# Recognition of NrdH-redoxin by a designed nanobody

Target, NrdH-redoxin: MQERQTAAIVMYTTDWCPDCWRAKEIMKAMQVPYTEVNIIHDEEAAEEVIRLNNGYRSVPTIVFPDGTVLTEPNTTTLVHKLQSLQ

Starting nanobody (numbered sequentially, not by an antibody scheme): QVQLVETGGGLVQPGGSLRLSCTASGFTSKLSIDYWVRQAPGKGLEWLSGILVSGGRTSYARSVKGRFTISRDNAKNTLYLQMNSLQPDDTAVYFCVKEVFDILVLEMIDYWGQGTQVTVSS

In silico complex, binder last:
């Protein structure tokens, strides 16, 4: 039985991504740590994003330790999710 | 108090150049999306170019790509728009905008300058 080794939030991004930048600013302002994974030069990460998003390379894609995945969340959705972690 | 002040507008002949500046003060966040928009007489707002402050990434509307260049001087907290090969239809009021997440209201907030007039005319 394999257990998840990380409780860290993972955010998949690209180089030019204003929505990713907004998500990062929100996470930082609310003091919620995360690991950024840029998919431009990481084929395994890009394939994971595609898998999570039914074939689309949608960013930002944010994976939470509870298994929740937010894809391109608006500010309200992201803020509500982050508040629930408190 | 947060403030954005545009300068550098004016009258220029077709084919000429101008450099717009937008100096920000009073902001505590180092993260923002900065962009330029313009409003020509009788028209709506047109987004021109944006820059991600943290990464230096830029993007341009097709109408200005190759003629306009967005940049920042982070030490001076100043946003620039270098405008080359200006045409009469570039005549407009130009605004700088800074988009920042406000932790007190938990929203993305746009801050606007008062605008600077650019007139391209013989």
């Amino acid at each position: 039985m394999q257990e998840r080794q990380t409780a860290a939030i993972v955010m998949y991004t690209t180089d030019w991504c204003p929505d990713c930048w907004r998500a990062k600013e929100i996470m930082k302002a609310m003091q919620v740590p995360y690991t950024e994974v840029n998919i431009i030069h990481d084929e395994e990460a890009a394939e994971e994003v595609i898998r999570l998003n039914n074939g689309y390379r949608s960013v930002p894609t944010i994976v939470f330790p509870d298994g929740t995945v937010l894809t391109e969340p608006n500010t309200t959705t992201l803020v509500h999710k982050l508040q629930s972690l408190q | 108090q947060v403030q954005l002040v545009e300068t550098g507008g004016g009258l220029v002949q077709p084919g000429g150049s101008l450099r717009l500046s937008c100096t920000a003060s009073g902001f505590t966040s180092k993260l923002s999306i900065d962009y330029w928009v313009r409003q020509a007489p009788g028209k709506g707002l047109e987004w021109l170019s944006g820059i991600l402050v943290s990464g230096g990434r830029t993007s341009y509307a097709r109408s200005v790509k190759g003629r306009f260049t967005i940049s920042r001087d982070n030490a001076k907290n100043t946003l620039y728009l270098q405008m080359n090969s200006l045409q009469p239809d570039d005549t407009a009021v130009y605004f700088c905008v800074k988009e920042v997440f406000d932790i007190l209201v938990l929203e993305m907030i746009d801050y606007w300058g008062q605008g600077t007039q650019v007139t391209v005319s013989s």

All structures here were computed, and every verdict on binding is a prediction drawn from a modeled interface, not a measurement.

## CDR3 and the target's helices

The first mutant combined L52P in CDR2 with F101L in CDR3 and was expected to be a weaker binder than the starting design, which remained the baseline. The binder's L52 had rested on target W21, and its F101 on a nonpolar patch formed by target I26, A29, M30 and V79. With both replaced, the nanobody could not be placed reliably, and neither swap could be blamed separately.

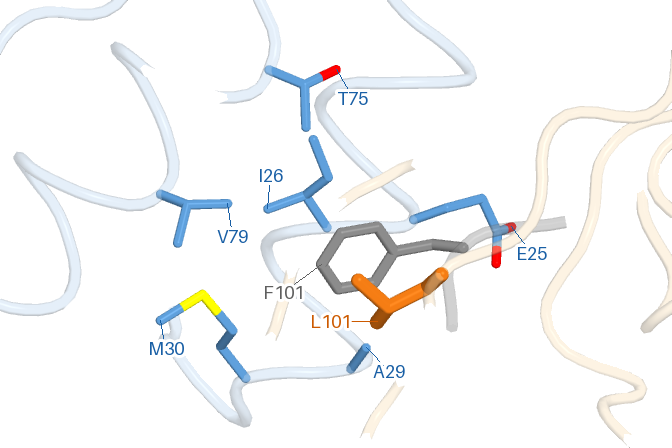
F101L near target E25, I26, A29, M30, T75 and V79, with the old side chain in gray, the new one in orange and target residues in blue. The close-ups each come from a single predicted structure, whose polar contacts are dashed; a bond that most other predictions lack is treated as absent in the text.

E99H, a single swap in CDR3, was strongly disfavored by the calculation. The glutamate had lain against target R22 and formed a salt bridge with it. Histidine, being mostly neutral, offers an arginine no countercharge, which probably explains why no dependable binding mode emerged.

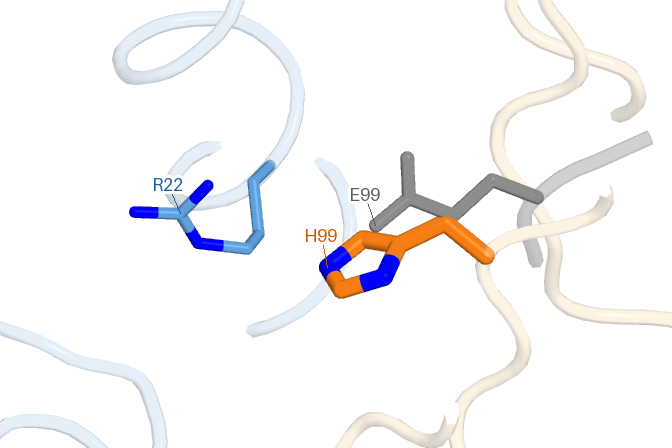
E99H beside target R22.

With F101N, the nanobody was expected to be a much weaker binder. A small polar amide replaced the ring that had covered the target's nonpolar patch, and the modeled complex became uncertain. The likely cost was the loss of hydrophobic burial against I26, M30 and their neighbors on the target.

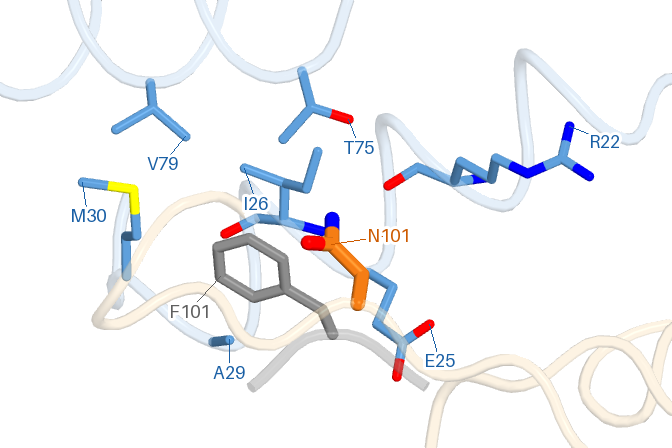
F101N laid onto the baseline pose, with target R22, E25, I26, A29, M30, T75 and V79.

Pairing S59D in CDR2 with F101K gave a mutant that the calculation heavily disfavored. The binder's S59 had touched target W16, so the swaps brought charges to two sites that faced largely nonpolar partners. No trustworthy arrangement was found, perhaps because stripping water from an unpaired charge is costly.

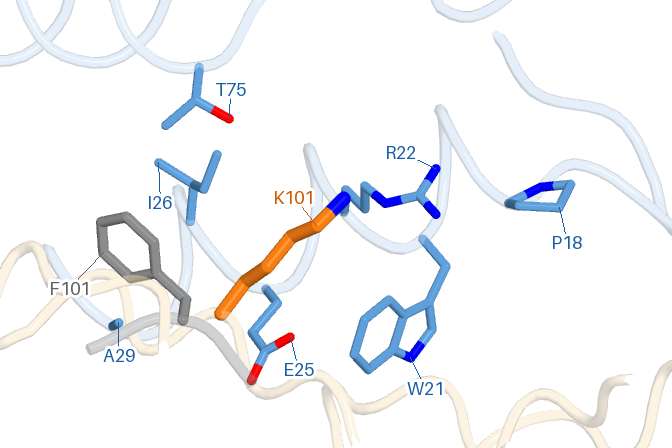
F101K superimposed on the baseline pose, among target P18, W21, R22, E25, I26, A29 and T75.

R57M/F101L was expected to bind about as well as the baseline and was not kept. In CDR2, M57 gave up the arginine's salt bridge to target D15 but lay against D15 and W16. The nanobody shifted, leaving its L101 on target W21, E25 and I26. Binder L106 reached target M30 and binder M108 reached W21, while binder L31 left E25 and binder I33 and E99 lost their packing against R22. Gains and losses apparently canceled.

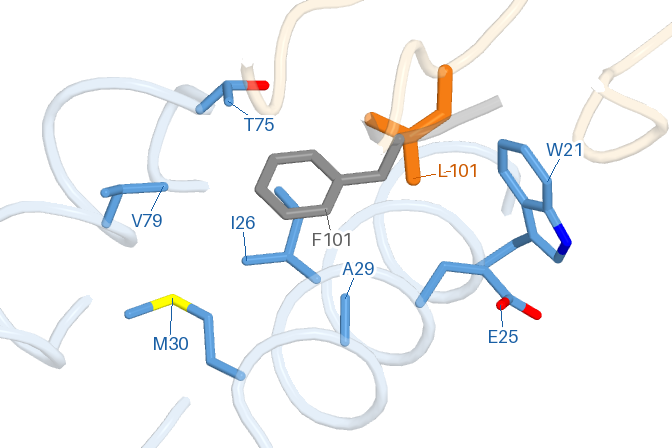
F101L with target W21, E25, I26, A29, M30, T75 and V79.

I33N/I103W, spanning CDR1 and CDR3, was expected to be a far weaker binder. The nanobody's I33 had sat against target W21 and R22, and its I103 against M30. The mutant had no well-defined position on the target. Added polarity at the first site or added bulk at the second could have been responsible.

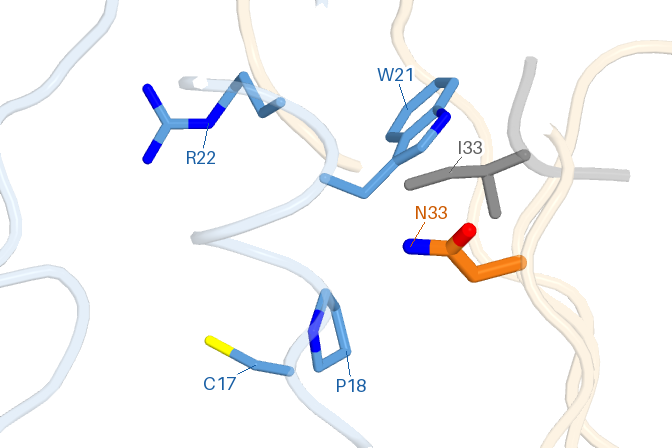
I33N near target C17, P18, W21 and R22.

The CDR3 double mutant F101T/L106Y was sharply disfavored. Both original side chains had touched target V79, and without them the docking was unreliable. Threonine offers much less nonpolar surface than phenylalanine, although the tyrosine may have added a penalty of its own.

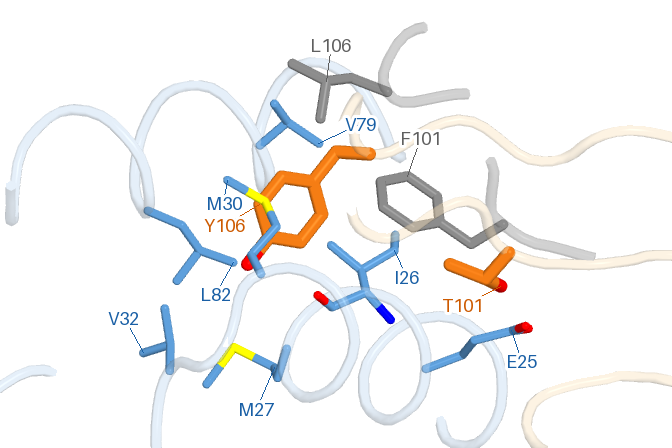
F101T/L106Y laid onto the baseline pose, with target E25, I26, M27, M30, V32, V79 and L82.

R57K/F101V yielded what was expected to be a weaker binder. Lysine preserved the positive charge that had paired with target D15, and valine preserved hydrophobicity opposite the nonpolar patch, yet no convincing complex resulted. At one or both sites, reach and shape seemed to matter as well as chemical class.

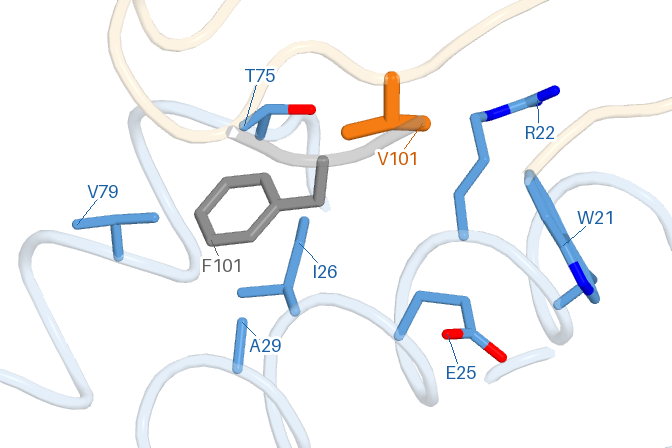
F101V amid target W21, R22, E25, I26, A29, T75 and V79.

## CDR2 and the surface around target W21 and K28

L31I/R57E was favored by the calculation and became the new baseline. In CDR1, I31 touched target E25 and K28 just as leucine had. The charge reversal in CDR2 changed partners: where R57 had paired with target D15, E57 leaned on W21 and formed a salt bridge with K24, despite the like charge of target E36 nearby. Binder S59 also gained contact with W21. These changes suggested E57 as the main contributor, but neither swap was tested alone.

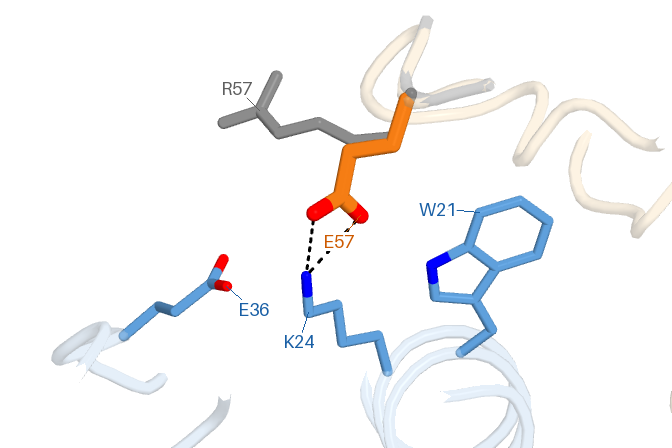
R57E with target W21, K24 and E36, the old binder laid onto the new pose.

Adding G50R/F101V to this baseline was expected to make a much weaker binder. In CDR2, G50 had only grazed target W21, and there may have been little room for an arginine. Binder F101 had covered the nonpolar patch and also met target E25, through packing and a backbone hydrogen bond. The mutant's placement was too uncertain to show which change mattered more.

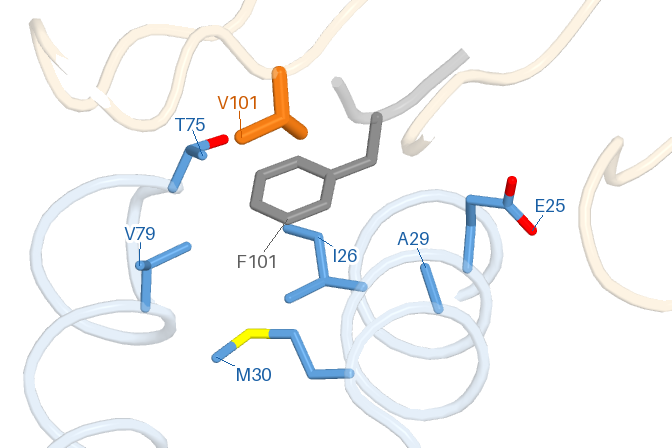
F101V facing target E25, I26, A29, M30, T75 and V79.

Two CDR2 swaps, L52T/S54R, were together strongly disfavored. Binder L52 had supplied a hydrophobic contact to target W21, while S54 had nestled against target K28 and hydrogen-bonded to it. No reliable complex was obtained. Threonine may have covered the tryptophan poorly, and arginine may have been repelled by the lysine.

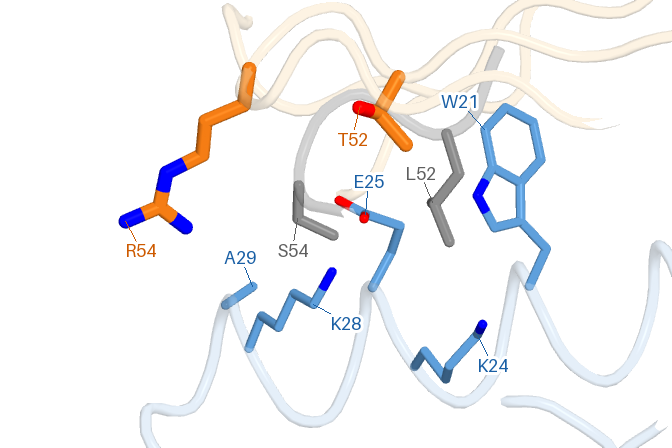
L52T/S54R near target W21, K24, E25, K28 and A29.

S54K on its own was expected to be a weaker binder. The serine's hydrogen bond to target K28 disappeared, and the new lysine scarcely brushed that residue. This was consistent with two positive side chains keeping their distance.

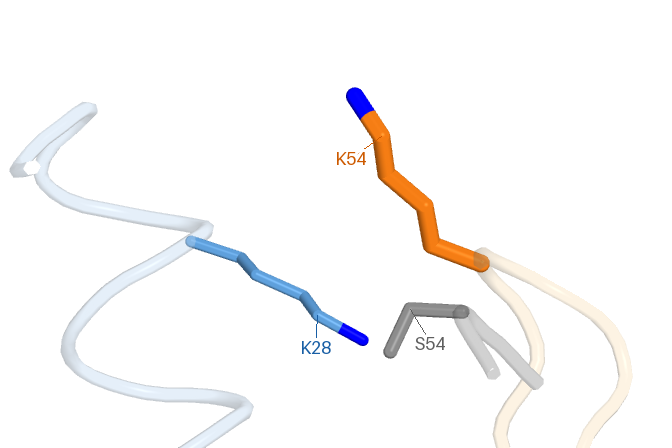
S54K beside target K28.

## Side-chain shape in CDR3 and CDR2

F101L, now made alone, was heavily disfavored by the calculation. The phenylalanine had spanned target E25, I26, A29, M30 and V79, whereas the leucine mutant found no secure position. The broad ring appeared important to this binding mode. Leucine had been tolerated earlier only alongside R57M, in a shifted complex.

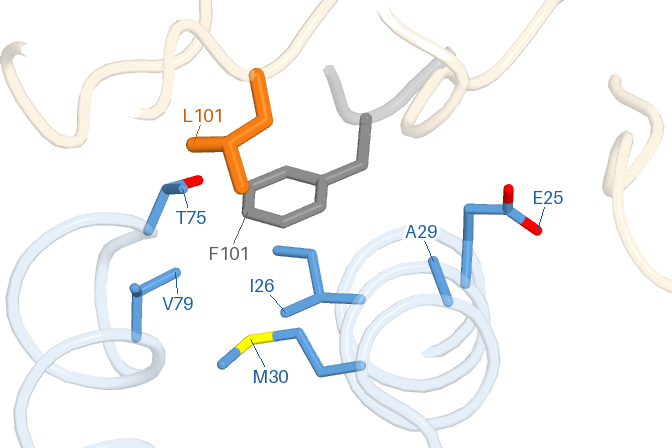
F101L among target E25, I26, A29, M30, T75 and V79.

The mutant L52V/E57Y was expected to be a far weaker binder. Both original residues had touched target W21, and E57 had also paired with target K24. Valine shortened one side chain and tyrosine removed the other's charge. Either could have accounted for the poorly defined complex.

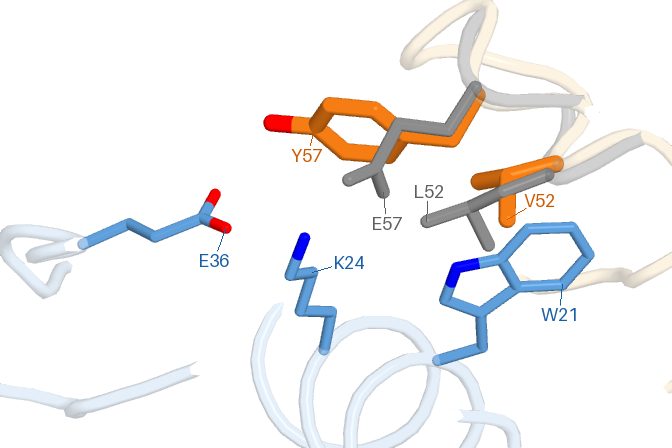
L52V/E57Y laid onto the baseline pose, with target W21, K24 and E36.

L106V in CDR3 was disfavored. Valine still reached target V79, as leucine had, but binder I103 lost its contact with target M30. The shorter, β-branched side chain may have altered how the loop sat, passing the cost to a nearby residue.

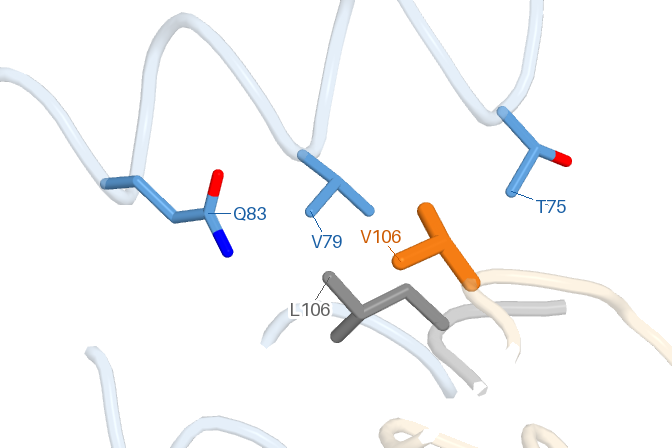
L106V near target T75, V79 and Q83.

With S54Y, a much weaker binder was expected. A large phenolic side chain replaced the small hydroxyl that had hydrogen-bonded to target K28, and the nanobody could no longer be positioned with confidence. Tyrosine presumably gave up that bond without finding a substitute, though the contacts did not establish why.

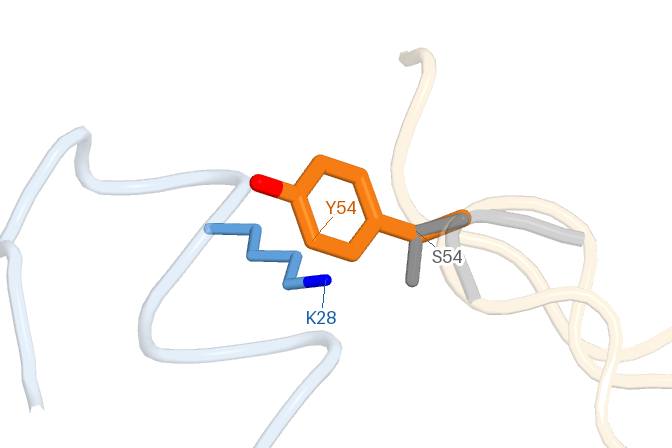
S54Y superimposed on the baseline pose, beside target K28.

E57W/I103L was strongly disfavored by the calculation. Tryptophan could not maintain the salt bridge to target K24, and leucine changed the branching of the side chain that had met target M30. No credible binding mode remained. As with E57Y, loss of the charge was a plausible cause, but a second swap clouded the comparison.

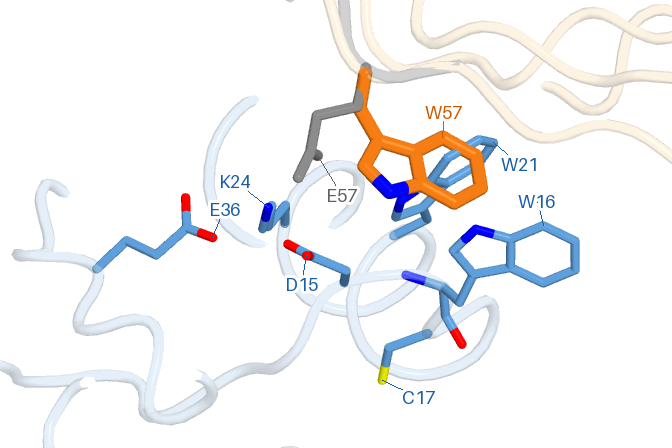
E57W laid onto the baseline pose, with target D15, W16, C17, W21, K24 and E36.

## The helix face around target E25

S54H/S59I was expected to be a much stronger binder, and both swaps were carried forward. Where serine had hydrogen-bonded to target K28, H54 engaged target E25 through backbone and side-chain hydrogen bonds and lay against E25, K28 and A29. I59 kept the contact with target W21, now with a nonpolar side chain suited to an indole ring.

Elsewhere in the binder, V53 gained a backbone hydrogen bond to target E25, I31 reached A29 and W47 reached W21, while F101 left target A29 and M30, and I103 left M30. Histidine's compact ring can donate or accept hydrogen bonds, which may have let it anchor CDR2 where lysine and tyrosine had not. Its share of the gain could not be separated from that of I59.

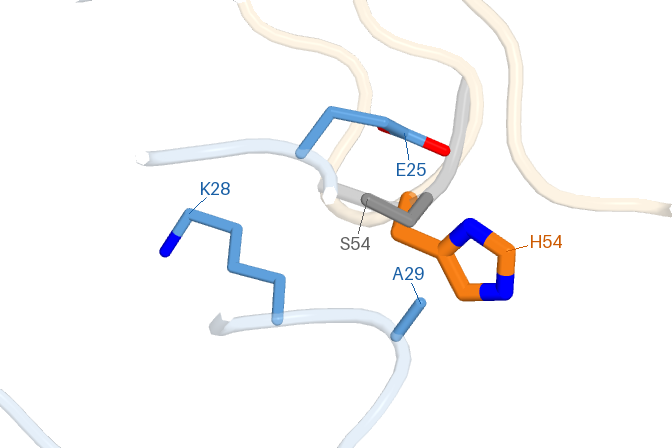
S54H with target E25, K28 and A29, the old binder laid onto the new pose.

M108W in CDR3 was favored over this new baseline and was retained. Methionine had rested only on target R22, whereas tryptophan stretched across R22, E25 and I26 and hydrogen-bonded to T75. The indole's broad face and NH group seemed well matched to this partly polar surface. Binder E57 also settled against target K24. These gains apparently outweighed the contacts lost by binder I31, W47 and F101 with target E25, W21 and V79, respectively.

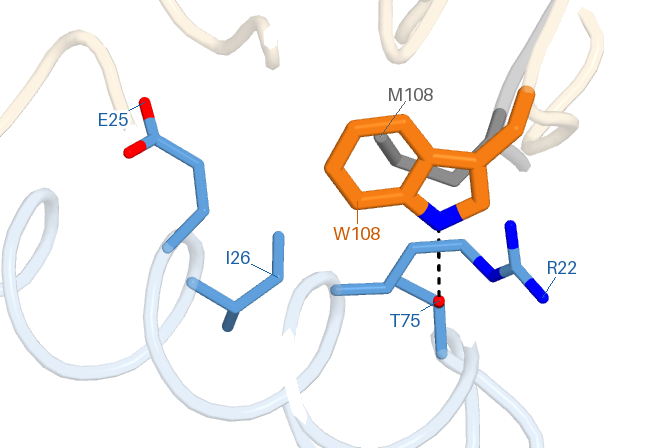
M108W against target R22, E25, I26 and T75.

## The interface as a whole

The best design overall carried L31I/S54H/R57E/S59I/M108W. It was expected to be a far stronger binder than the starting nanobody, and its interface was modeled with confidence.

Final sequence: QVQLVETGGGLVQPGGSLRLSCTASGFTSKISIDYWVRQAPGKGLEWLSGILVHGGETIYARSVKGRFTISRDNAKNTLYLQMNSLQPDDTAVYFCVKEVFDILVLEWIDYWGQGTQVTVSS

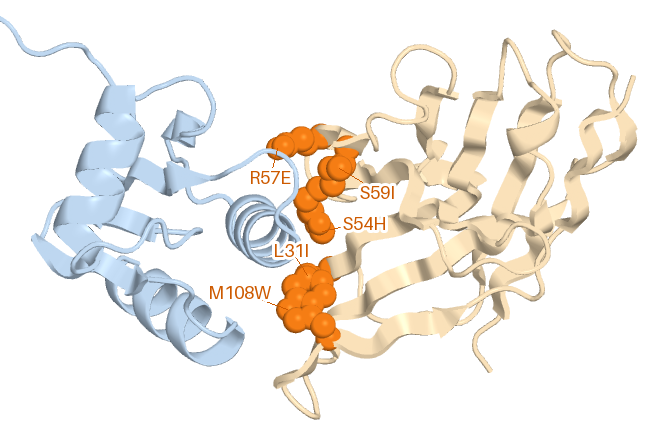
The final complex, with the target in pale blue, the binder in pale orange and the side chains that differ from the start as orange spheres.

The predictions favored a binder that gripped the target's helical face from W21 to A29 and gave its charged residues polar partners. Acidic side chains at binder positions 99 and 57 paired with target R22 and K24. Target E25 was held by backbone hydrogen bonds involving binder S32, V53 and H54, and by the histidine side chain.

Around these, the calculation preferred nonpolar side chains of particular shapes. Isoleucines at binder positions 33 and 59 covered target W21, with I59 also reaching W16, while binder L52 lay along target K24 and E25. Aromatic rings at 101 and 108 met target I26 and T75, and leucine was preferred to valine at 106.

Single swaps argued against replacing the acid at binder position 99 with histidine, shrinking the ring at 101 to leucine or asparagine, and placing lysine or tyrosine at 54. Paired swaps argued, less conclusively, against a polar residue at 33, arginine at 50, smaller side chains at 52 and aromatic ones at 57.